Editing an antibody Fv against an excisionase-family DNA-binding protein

A serine at the end of a helix is where both antibody chains meet in the starting model, flanked by lysines, an arginine and a hydrophobic patch with a proline. The target is an excisionase-family DNA-binding protein from Actinomycetes, possibly just one domain of it. All structures and binding effects here come from prediction, not from laboratory tests.

Target: MPVSTLNRDELLQLPAMVDLATAARALGVGRTKAYELAKSGAFPCPVLRIGTTYRVRTADLLRLVGIERQQPGSEDPPARTDT

Starting design: VH: DVQLQESGPSLVKPSQTLSLTCSVTGDSITNDVESWIRKFPGNRLEYMGYVDDEGKAYYNPSLKSRISITRDTSKNQYYLDLNSVTTEDTATYYCANRRSMYWGQGTLVTVSA VL: DIVLTQSPATLSVTPGNSVSLSCRASQSVLMFLHWYQQKSHESPRLLIKFASRLDSGIPSRFSGSGSGTDFTLSINSVETEDFGMYFCQQLLSGPRTFGGGTKLEIK

A model of the two together, with the target as the first chain:
Amino acid sequence: MPVSTLNRDELLQLPAMVDLATAARALGVGRTKAYELAKSGAFPCPVLRIGTTYRVRTADLLRLVGIERQQPGSEDPPARTDT
Amino acid sequence: DVQLQESGPSLVKPSQTLSLTCSVTGDSITNDVESWIRKFPGNRLEYMGYVDDEGKAYYNPSLKSRISITRDTSKNQYYLDLNSVTTEDTATYYCANRRSMYWGQGTLVTVSA
Amino acid sequence: DIVLTQSPATLSVTPGNSVSLSCRASQSVLMFLHWYQQKSHESPRLLIKFASRLDSGIPSRFSGSGSGTDFTLSINSVETEDFGMYFCQQLLSGPRTFGGGTKLEIK
Repeated sequence: MPVSTLNRDELLQLPAMVDLATAARALGVGRTKAYELAKSGAFPCPVLRIGTTYRVRTADLLRLVGIERQQPGSEDPPARTDT
Repeated sequence: DVQLQESGPSLVKPSQTLSLTCSVTGDSITNDVESWIRKFPGNRLEYMGYVDDEGKAYYNPSLKSRISITRDTSKNQYYLDLNSVTTEDTATYYCANRRSMYWGQGTLVTVSA
Repeated sequence: DIVLTQSPATLSVTPGNSVSLSCRASQSVLMFLHWYQQKSHESPRLLIKFASRLDSGIPSRFSGSGSGTDFTLSINSVETEDFGMYFCQQLLSGPRTFGGGTKLEIK
């Protein structure tokens, strides 16, 4: 079965940390592929190893897919300038 | 500051085992992922395989019967063994970590009688 | 295995001009495509991650675009230090595979 992706509203409702399977839905890949990507070091955002599980910060997922949360005083990281 | 350095013999005879070491400085390898890649004469790159953060290895099927990738977390090193080499295994061998962000300098291994 | 076809094989350019390098995959790799630069006697250097994301410390004249099967690396206003080999790599399907490379050389 194809893996359903997460729409914008679903992404904004995620808890601060999600499991790898949930993070994979943001990328449109299945659970098995997501673990393969994490194990091989090819997952496109930081993957935190907590015990025997992989977790992904929702903030990193939102940045990856181009959705920014509304936060007081928050801006893009200061490390880059546009040309 | 993570650095990777390949080491091992530069010349190996056909039918022998090619054995290389990747030494890592600047961080512990315990929770890291490491890959081996080789570059043949003529600029063709081949991904050989990787070892995950639990020490389990995954290999390119083209090499599976001949390749072994292991690690020793107490020495902070990764190892490549390639059995039964032929002259077709002459290449520059690289180790690289996590998403190929850091590559070693590479080591040329020539397989010749 | 997923085959990556890079074109052209060789691209001659005068410094200051802009170029685009193509990488085409035999099946979709989504955005799981990296671009590397390799100069003579050096290790490969990661330029672009995941089709379009510039790696840290890489000059902004480099950019990547595309998804699925058709990918482009663009170099705006080529500088003399940019000459060398460029490789694409797919990371979606095992085994990971590389393209055959494009040689960027001075015209």

Numbering runs sequentially along each chain. Antibody residues are marked heavy-chain or light-chain, and all others are the target's. Each mutant is compared with the parent, the best design so far.

Given heavy-chain R98L, the model expects essentially unaltered binding. This CDR-H3 arginine only grazes Gly41, and leucine grazes Ser40 and Gly41, so little is exchanged.

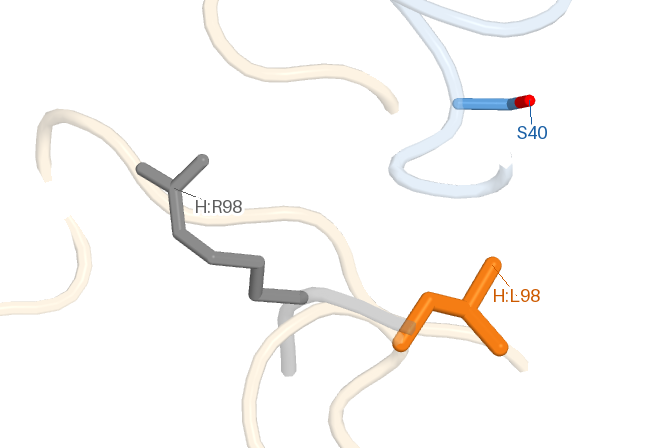
Heavy-chain R98L near Ser40, with the old side chain gray, the new one orange and target residues blue. In every panel, a dashed line is a polar contact in that particular model; only those that persist from model to model count as bonds in the text.

With light-chain F32V, the interface is likely far worse than the parent's. The CDR-L1 phenylalanine lies against Leu37 and Pro44, and with valine the complex cannot be placed reliably. Valine is presumably too short to cover this hydrophobic patch.

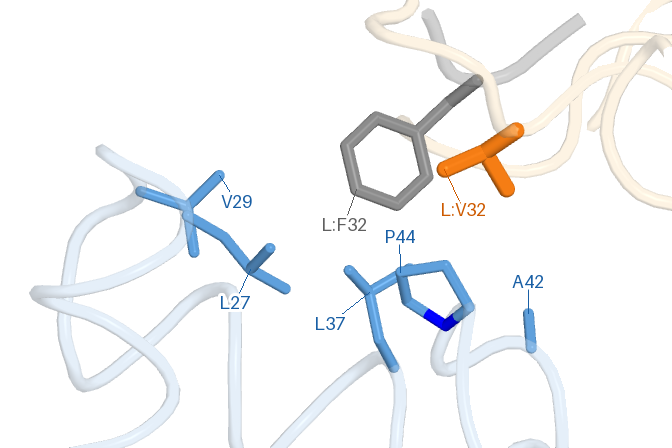
Light-chain F32V with Leu37, Ala42 and Pro44.

Should the binder carry heavy-chain Y50R, its predicted affinity falls sharply. The CDR-H2 tyrosine rests against Lys39 and Ser40, whereas arginine yields no trustworthy binding mode. A positive charge beside Lys39 may be the difficulty.

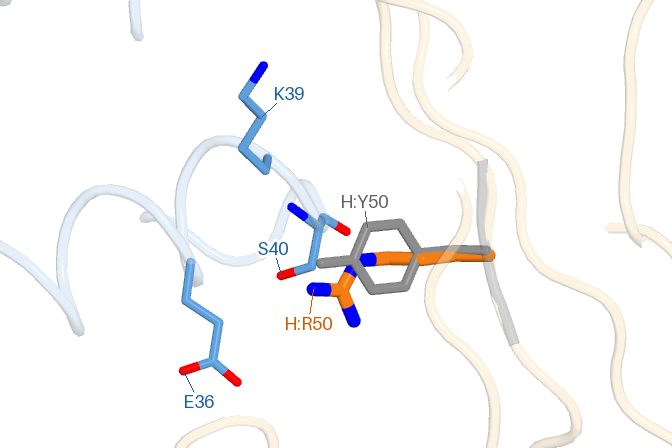
Heavy-chain Y50R, laid onto the parent's pose, with Glu36, Lys39 and Ser40.

Introduced into the parent, light-chain M31F produces a predicted gain in binding. Both CDR-L1 side chains contact Pro44, but a flat, rigid aromatic probably fits the proline ring better than flexible methionine does. This mutant becomes the parent.

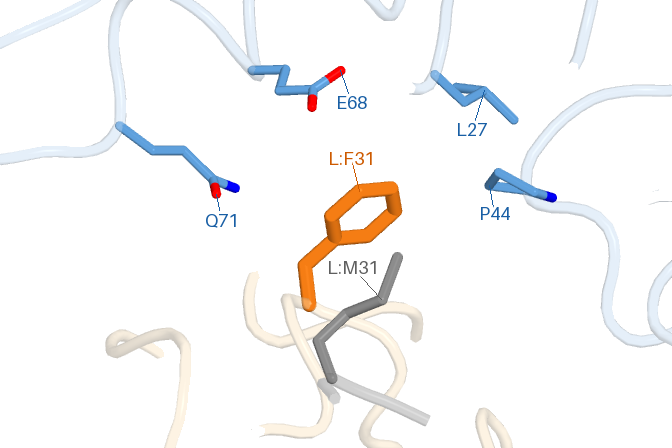
Light-chain M31F with Pro44, Leu27, Glu68 and Gln71.

Consider light-chain R96S: modelled affinity is neither raised nor lowered appreciably. The CDR-L3 arginine's hydrogen bonds to Ser40 disappear, but the pose shifts. Heavy-chain Arg98 now bonds to the Ser40 backbone, and heavy-chain Asp53 trades its Lys39 salt bridge for a backbone bond, which may compensate.

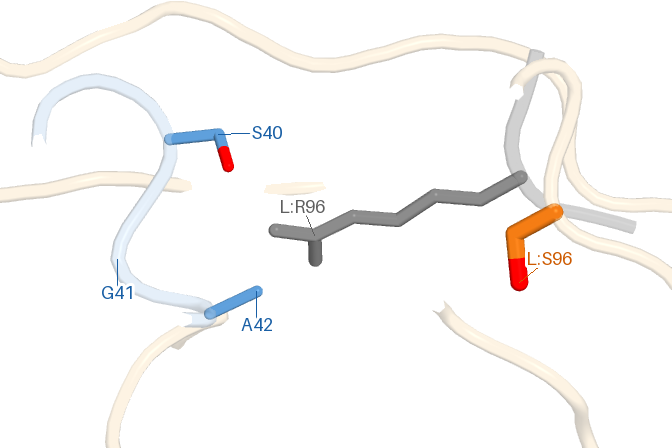
Light-chain R96S with Ser40, Gly41 and Ala42.

Heavy-chain D53W with light-chain R96S makes a worse predicted binder. The CDR-H2 aspartate pairs with Lys39 and Arg49 and hydrogen-bonds to Tyr54. Tryptophan spreads over these, Ala38 and Val47 in a shifted pose, while heavy-chain Asp52 also loses its Lys39 salt bridge. Since R96S alone is neutral, tryptophan is the likely cause: added bulk seems a poor substitute for charge pairing.

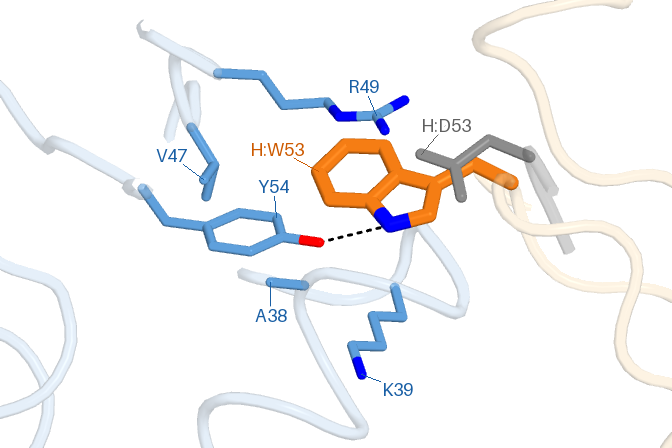
Heavy-chain D53W, with the old binder laid onto the new pose, beside Lys39, Arg49 and Tyr54.

Given light-chain S93D, expected binding stays about the same. The CDR-L3 serine only brushes Lys33. Aspartate forms a salt bridge with it but also approaches Glu36, so attraction and repulsion may cancel.

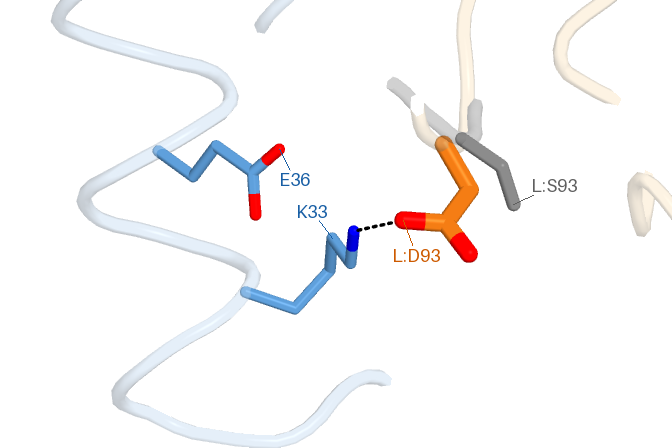
Light-chain S93D with Lys33 and Glu36.

With heavy-chain Y50W and light-chain S52N, the interface is likely worse. Tryptophan keeps the tyrosine's contacts with Lys39 and Ser40, and light-chain position 52 makes no lasting contact either way. The contacts do not explain the loss, and neither edit is tested alone.

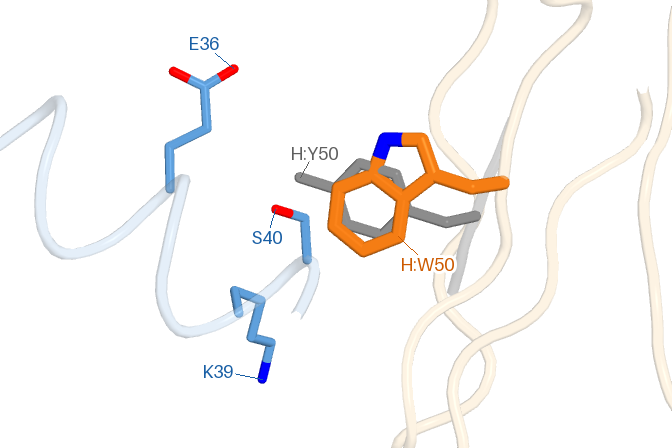
Heavy-chain Y50W with Glu36, Lys39 and Ser40.

Should the binder carry heavy-chain V33E and D53Q, predicted affinity drops steeply. One edit puts a charge where the CDR-H1 valine meets Ser40, and the other removes the charge facing Lys39 and Arg49. The model settles on no dependable complex, and either edit could be responsible.

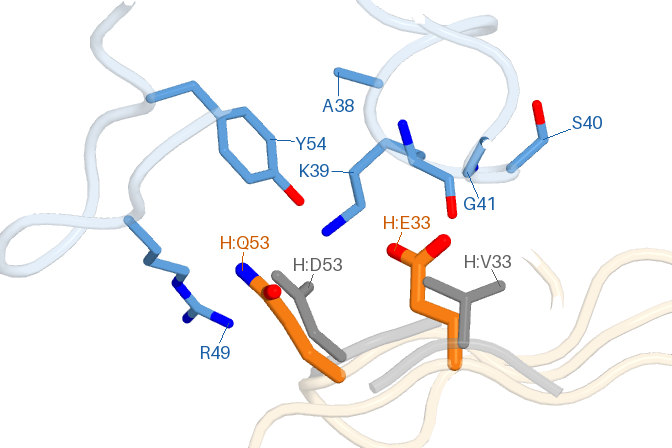
Heavy-chain V33E and D53Q, laid onto the parent's pose, with Lys39, Ser40 and Arg49.

Together, light-chain L54R and L92G produce no net change in predicted binding. Light-chain position 54 stays clear of the target, while glycine gives up the CDR-L3 leucine's packing and backbone bond with Lys33. In the shifted pose, light-chain Gly94 supplies that bond and light-chain Leu91 reaches Leu37, perhaps offsetting heavy-chain salt bridges lost at Lys39.

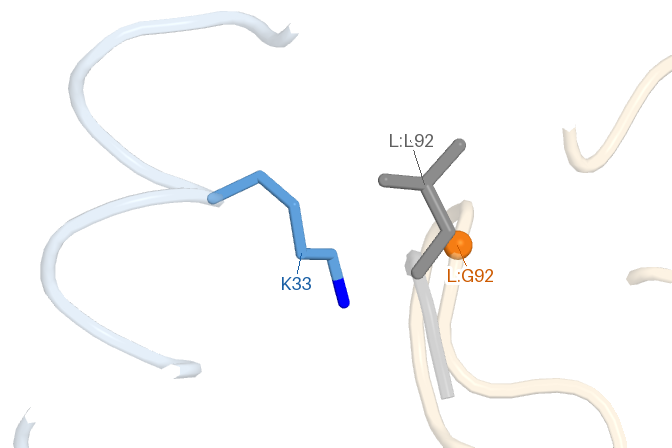
Light-chain L92G, with the old binder laid onto the new pose, beside Lys33.

Consider heavy-chain R98Q: modelled affinity is raised. The arginine sits against Gly41 in this parent, and glutamine only skims Ser40 and Gly41, so contacts do not account for the gain. Removing a positive charge near a basic surface could help, but leucine does that without benefit in the earlier parent, so glutamine's polarity or shape may matter. The edit is carried forward.

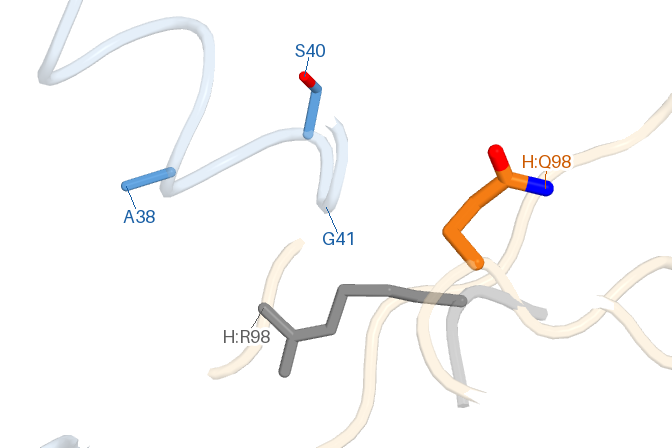
Heavy-chain R98Q with Ala38, Ser40 and Gly41.

Heavy-chain Y50S makes a far worse predicted binder. Serine has no lasting contact with the target where tyrosine covers Lys39 and Ser40. A new contact between light-chain Phe32 and Val29 apparently cannot make up the difference.

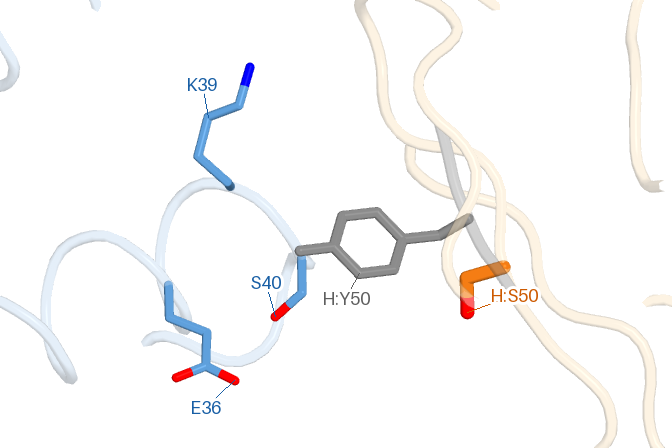
Heavy-chain Y50S with Glu36, Lys39 and Ser40.

Given heavy-chain R99A and light-chain L91A, the model expects greatly diminished binding. The CDR-H3 arginine only grazes Val47, and its replacement sits against Gly41. In CDR-L3, alanine largely gives up the leucine's contact with Ala42. Light-chain Phe50 also leaves Ala42, and light-chain Arg96 loses its bonds to Ser40. The centre of the interface seems to loosen despite new heavy-chain bonds to the target backbone, though the two edits cannot be separated.

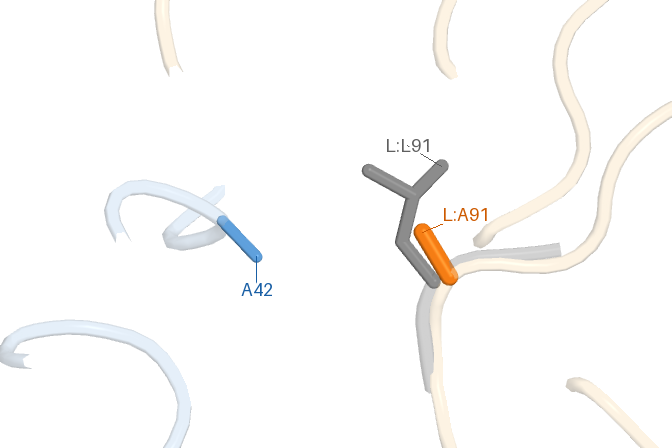
Light-chain L91A with Ala42.

With heavy-chain Y50E, the interface is likely about equal to the parent's. Glutamate hardly reaches Ser40, yet heavy-chain Asp53 gains backbone bonds with Lys39 and Arg49, while heavy-chain Asp52 loses its Lys39 salt bridge. So a ring is not obligatory. A negative charge near Lys39 may compensate in a way that serine and arginine cannot, although glutamate forms no salt bridge itself.

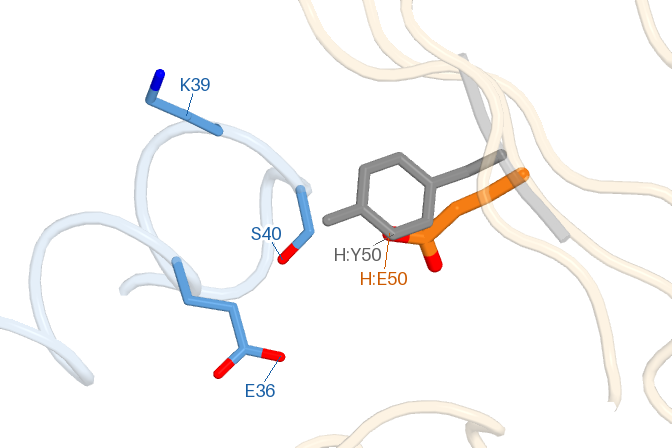
Heavy-chain Y50E with Glu36, Lys39 and Ser40.

Should the binder carry light-chain L92F and G94L, its predicted affinity rises. Phenylalanine retains the packing and backbone bond with Lys33, and leucine reaches Glu36, which glycine does not. Heavy-chain Val33 also picks up Gly41, and heavy-chain Asp53 gains a backbone bond to Arg49. Fuller coverage of the helix plausibly helps, but the credit belongs to the pair, and both enter the parent.

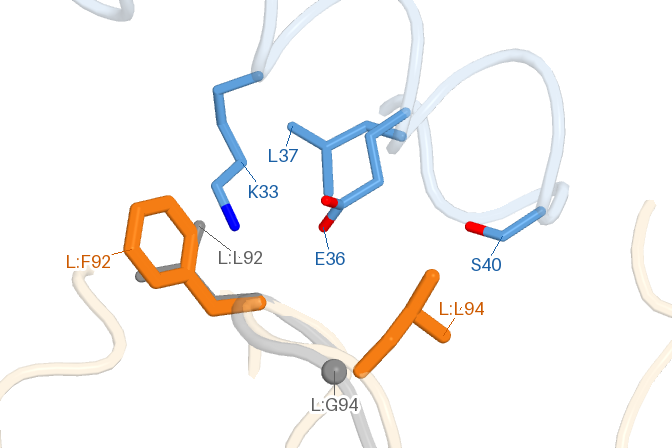
Light-chain L92F and G94L with Lys33, Glu36, Leu37 and Ser40.

Introduced into this parent, heavy-chain E54M produces no net change in predicted binding. Methionine forfeits the CDR-H2 glutamate's salt bridges to Lys39 and Arg49 but still lies along Arg49. The neighbouring heavy-chain aspartates may supply enough negative charge.

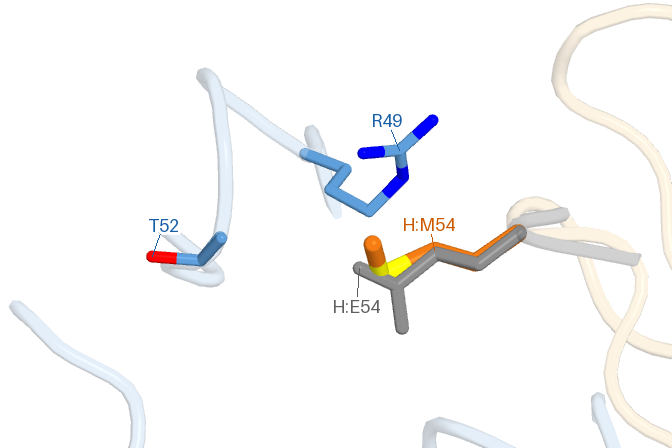
Heavy-chain E54M, with the old binder laid onto the new pose, beside Arg49 and Thr52.

Consider light-chain F32Y: modelled affinity holds roughly steady. Tyrosine keeps the ring against Leu37 and Pro44, and its hydroxyl appears neither to help nor to hinder.

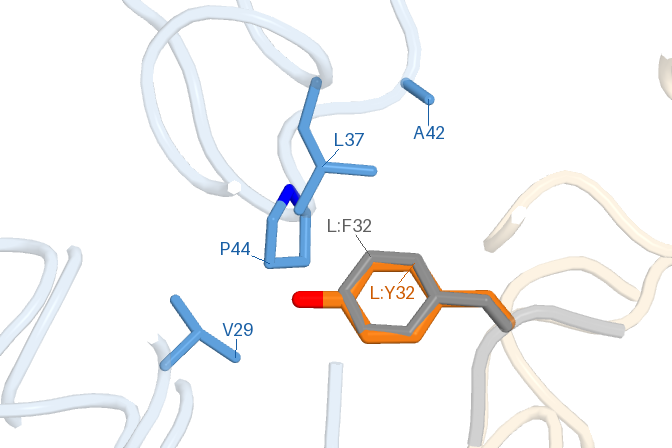
Light-chain F32Y with Val29, Leu37, Ala42 and Pro44.

Light-chain F32M with F92E makes a far worse predicted binder. Methionine keeps Leu37 but exchanges Pro44 for Ala42. Glutamate keeps the backbone bond to Lys33 and replaces packing with a salt bridge. Losing the ring against Pro44 would fit the valine and tyrosine results, although the glutamate may contribute too.

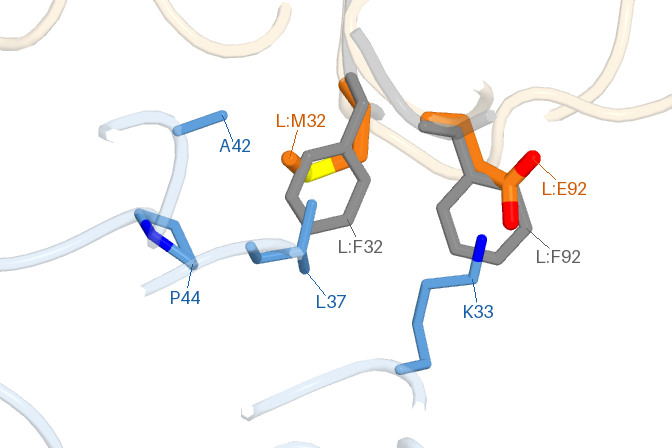
Light-chain F32M and F92E with Lys33, Leu37, Ala42 and Pro44.

The best design carries heavy-chain R98Q and light-chain M31F, L92F and G94L. It is predicted to bind far better than the start, with a confidently modelled interface.

Final design: VH: DVQLQESGPSLVKPSQTLSLTCSVTGDSITNDVESWIRKFPGNRLEYMGYVDDEGKAYYNPSLKSRISITRDTSKNQYYLDLNSVTTEDTATYYCANQRSMYWGQGTLVTVSA VL: DIVLTQSPATLSVTPGNSVSLSCRASQSVLFFLHWYQQKSHESPRLLIKFASRLDSGIPSRFSGSGSGTDFTLSINSVETEDFGMYFCQQLFSLPRTFGGGTKLEIK

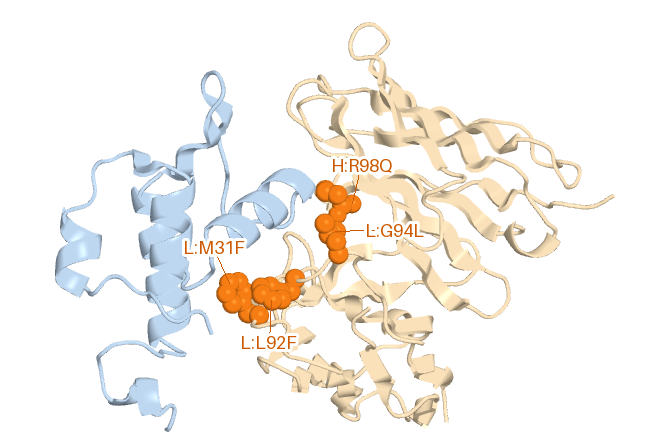
The final complex, with the target pale blue, the binder pale orange and side chains that differ from the start as orange spheres.

The predictions favor aromatic rings over Leu37 and Pro44: phenylalanine at light-chain 31, and phenylalanine or tyrosine at light-chain 32. They also favor large hydrophobic side chains at light-chain 92 and 94, taken together, along Lys33 and Glu36. The basic Lys39 and Arg49 suit an acidic CDR-H2, with heavy-chain Asp53 worth keeping and heavy-chain Glu54 replaceable. Around Ser40 and Gly41, the preference is for glutamine at heavy-chain 98 and tyrosine, or about equally glutamate, at heavy-chain 50.

The model disfavors arginine or serine at heavy-chain 50 and loss of the ring at light-chain 32. On the evidence of paired edits, it is also safer to keep heavy-chain Val33 and Arg99 and light-chain Leu91. Extra salt bridges to Lys33 bring no predicted gain in these mutants, so that helix appears better served by packing than by charge.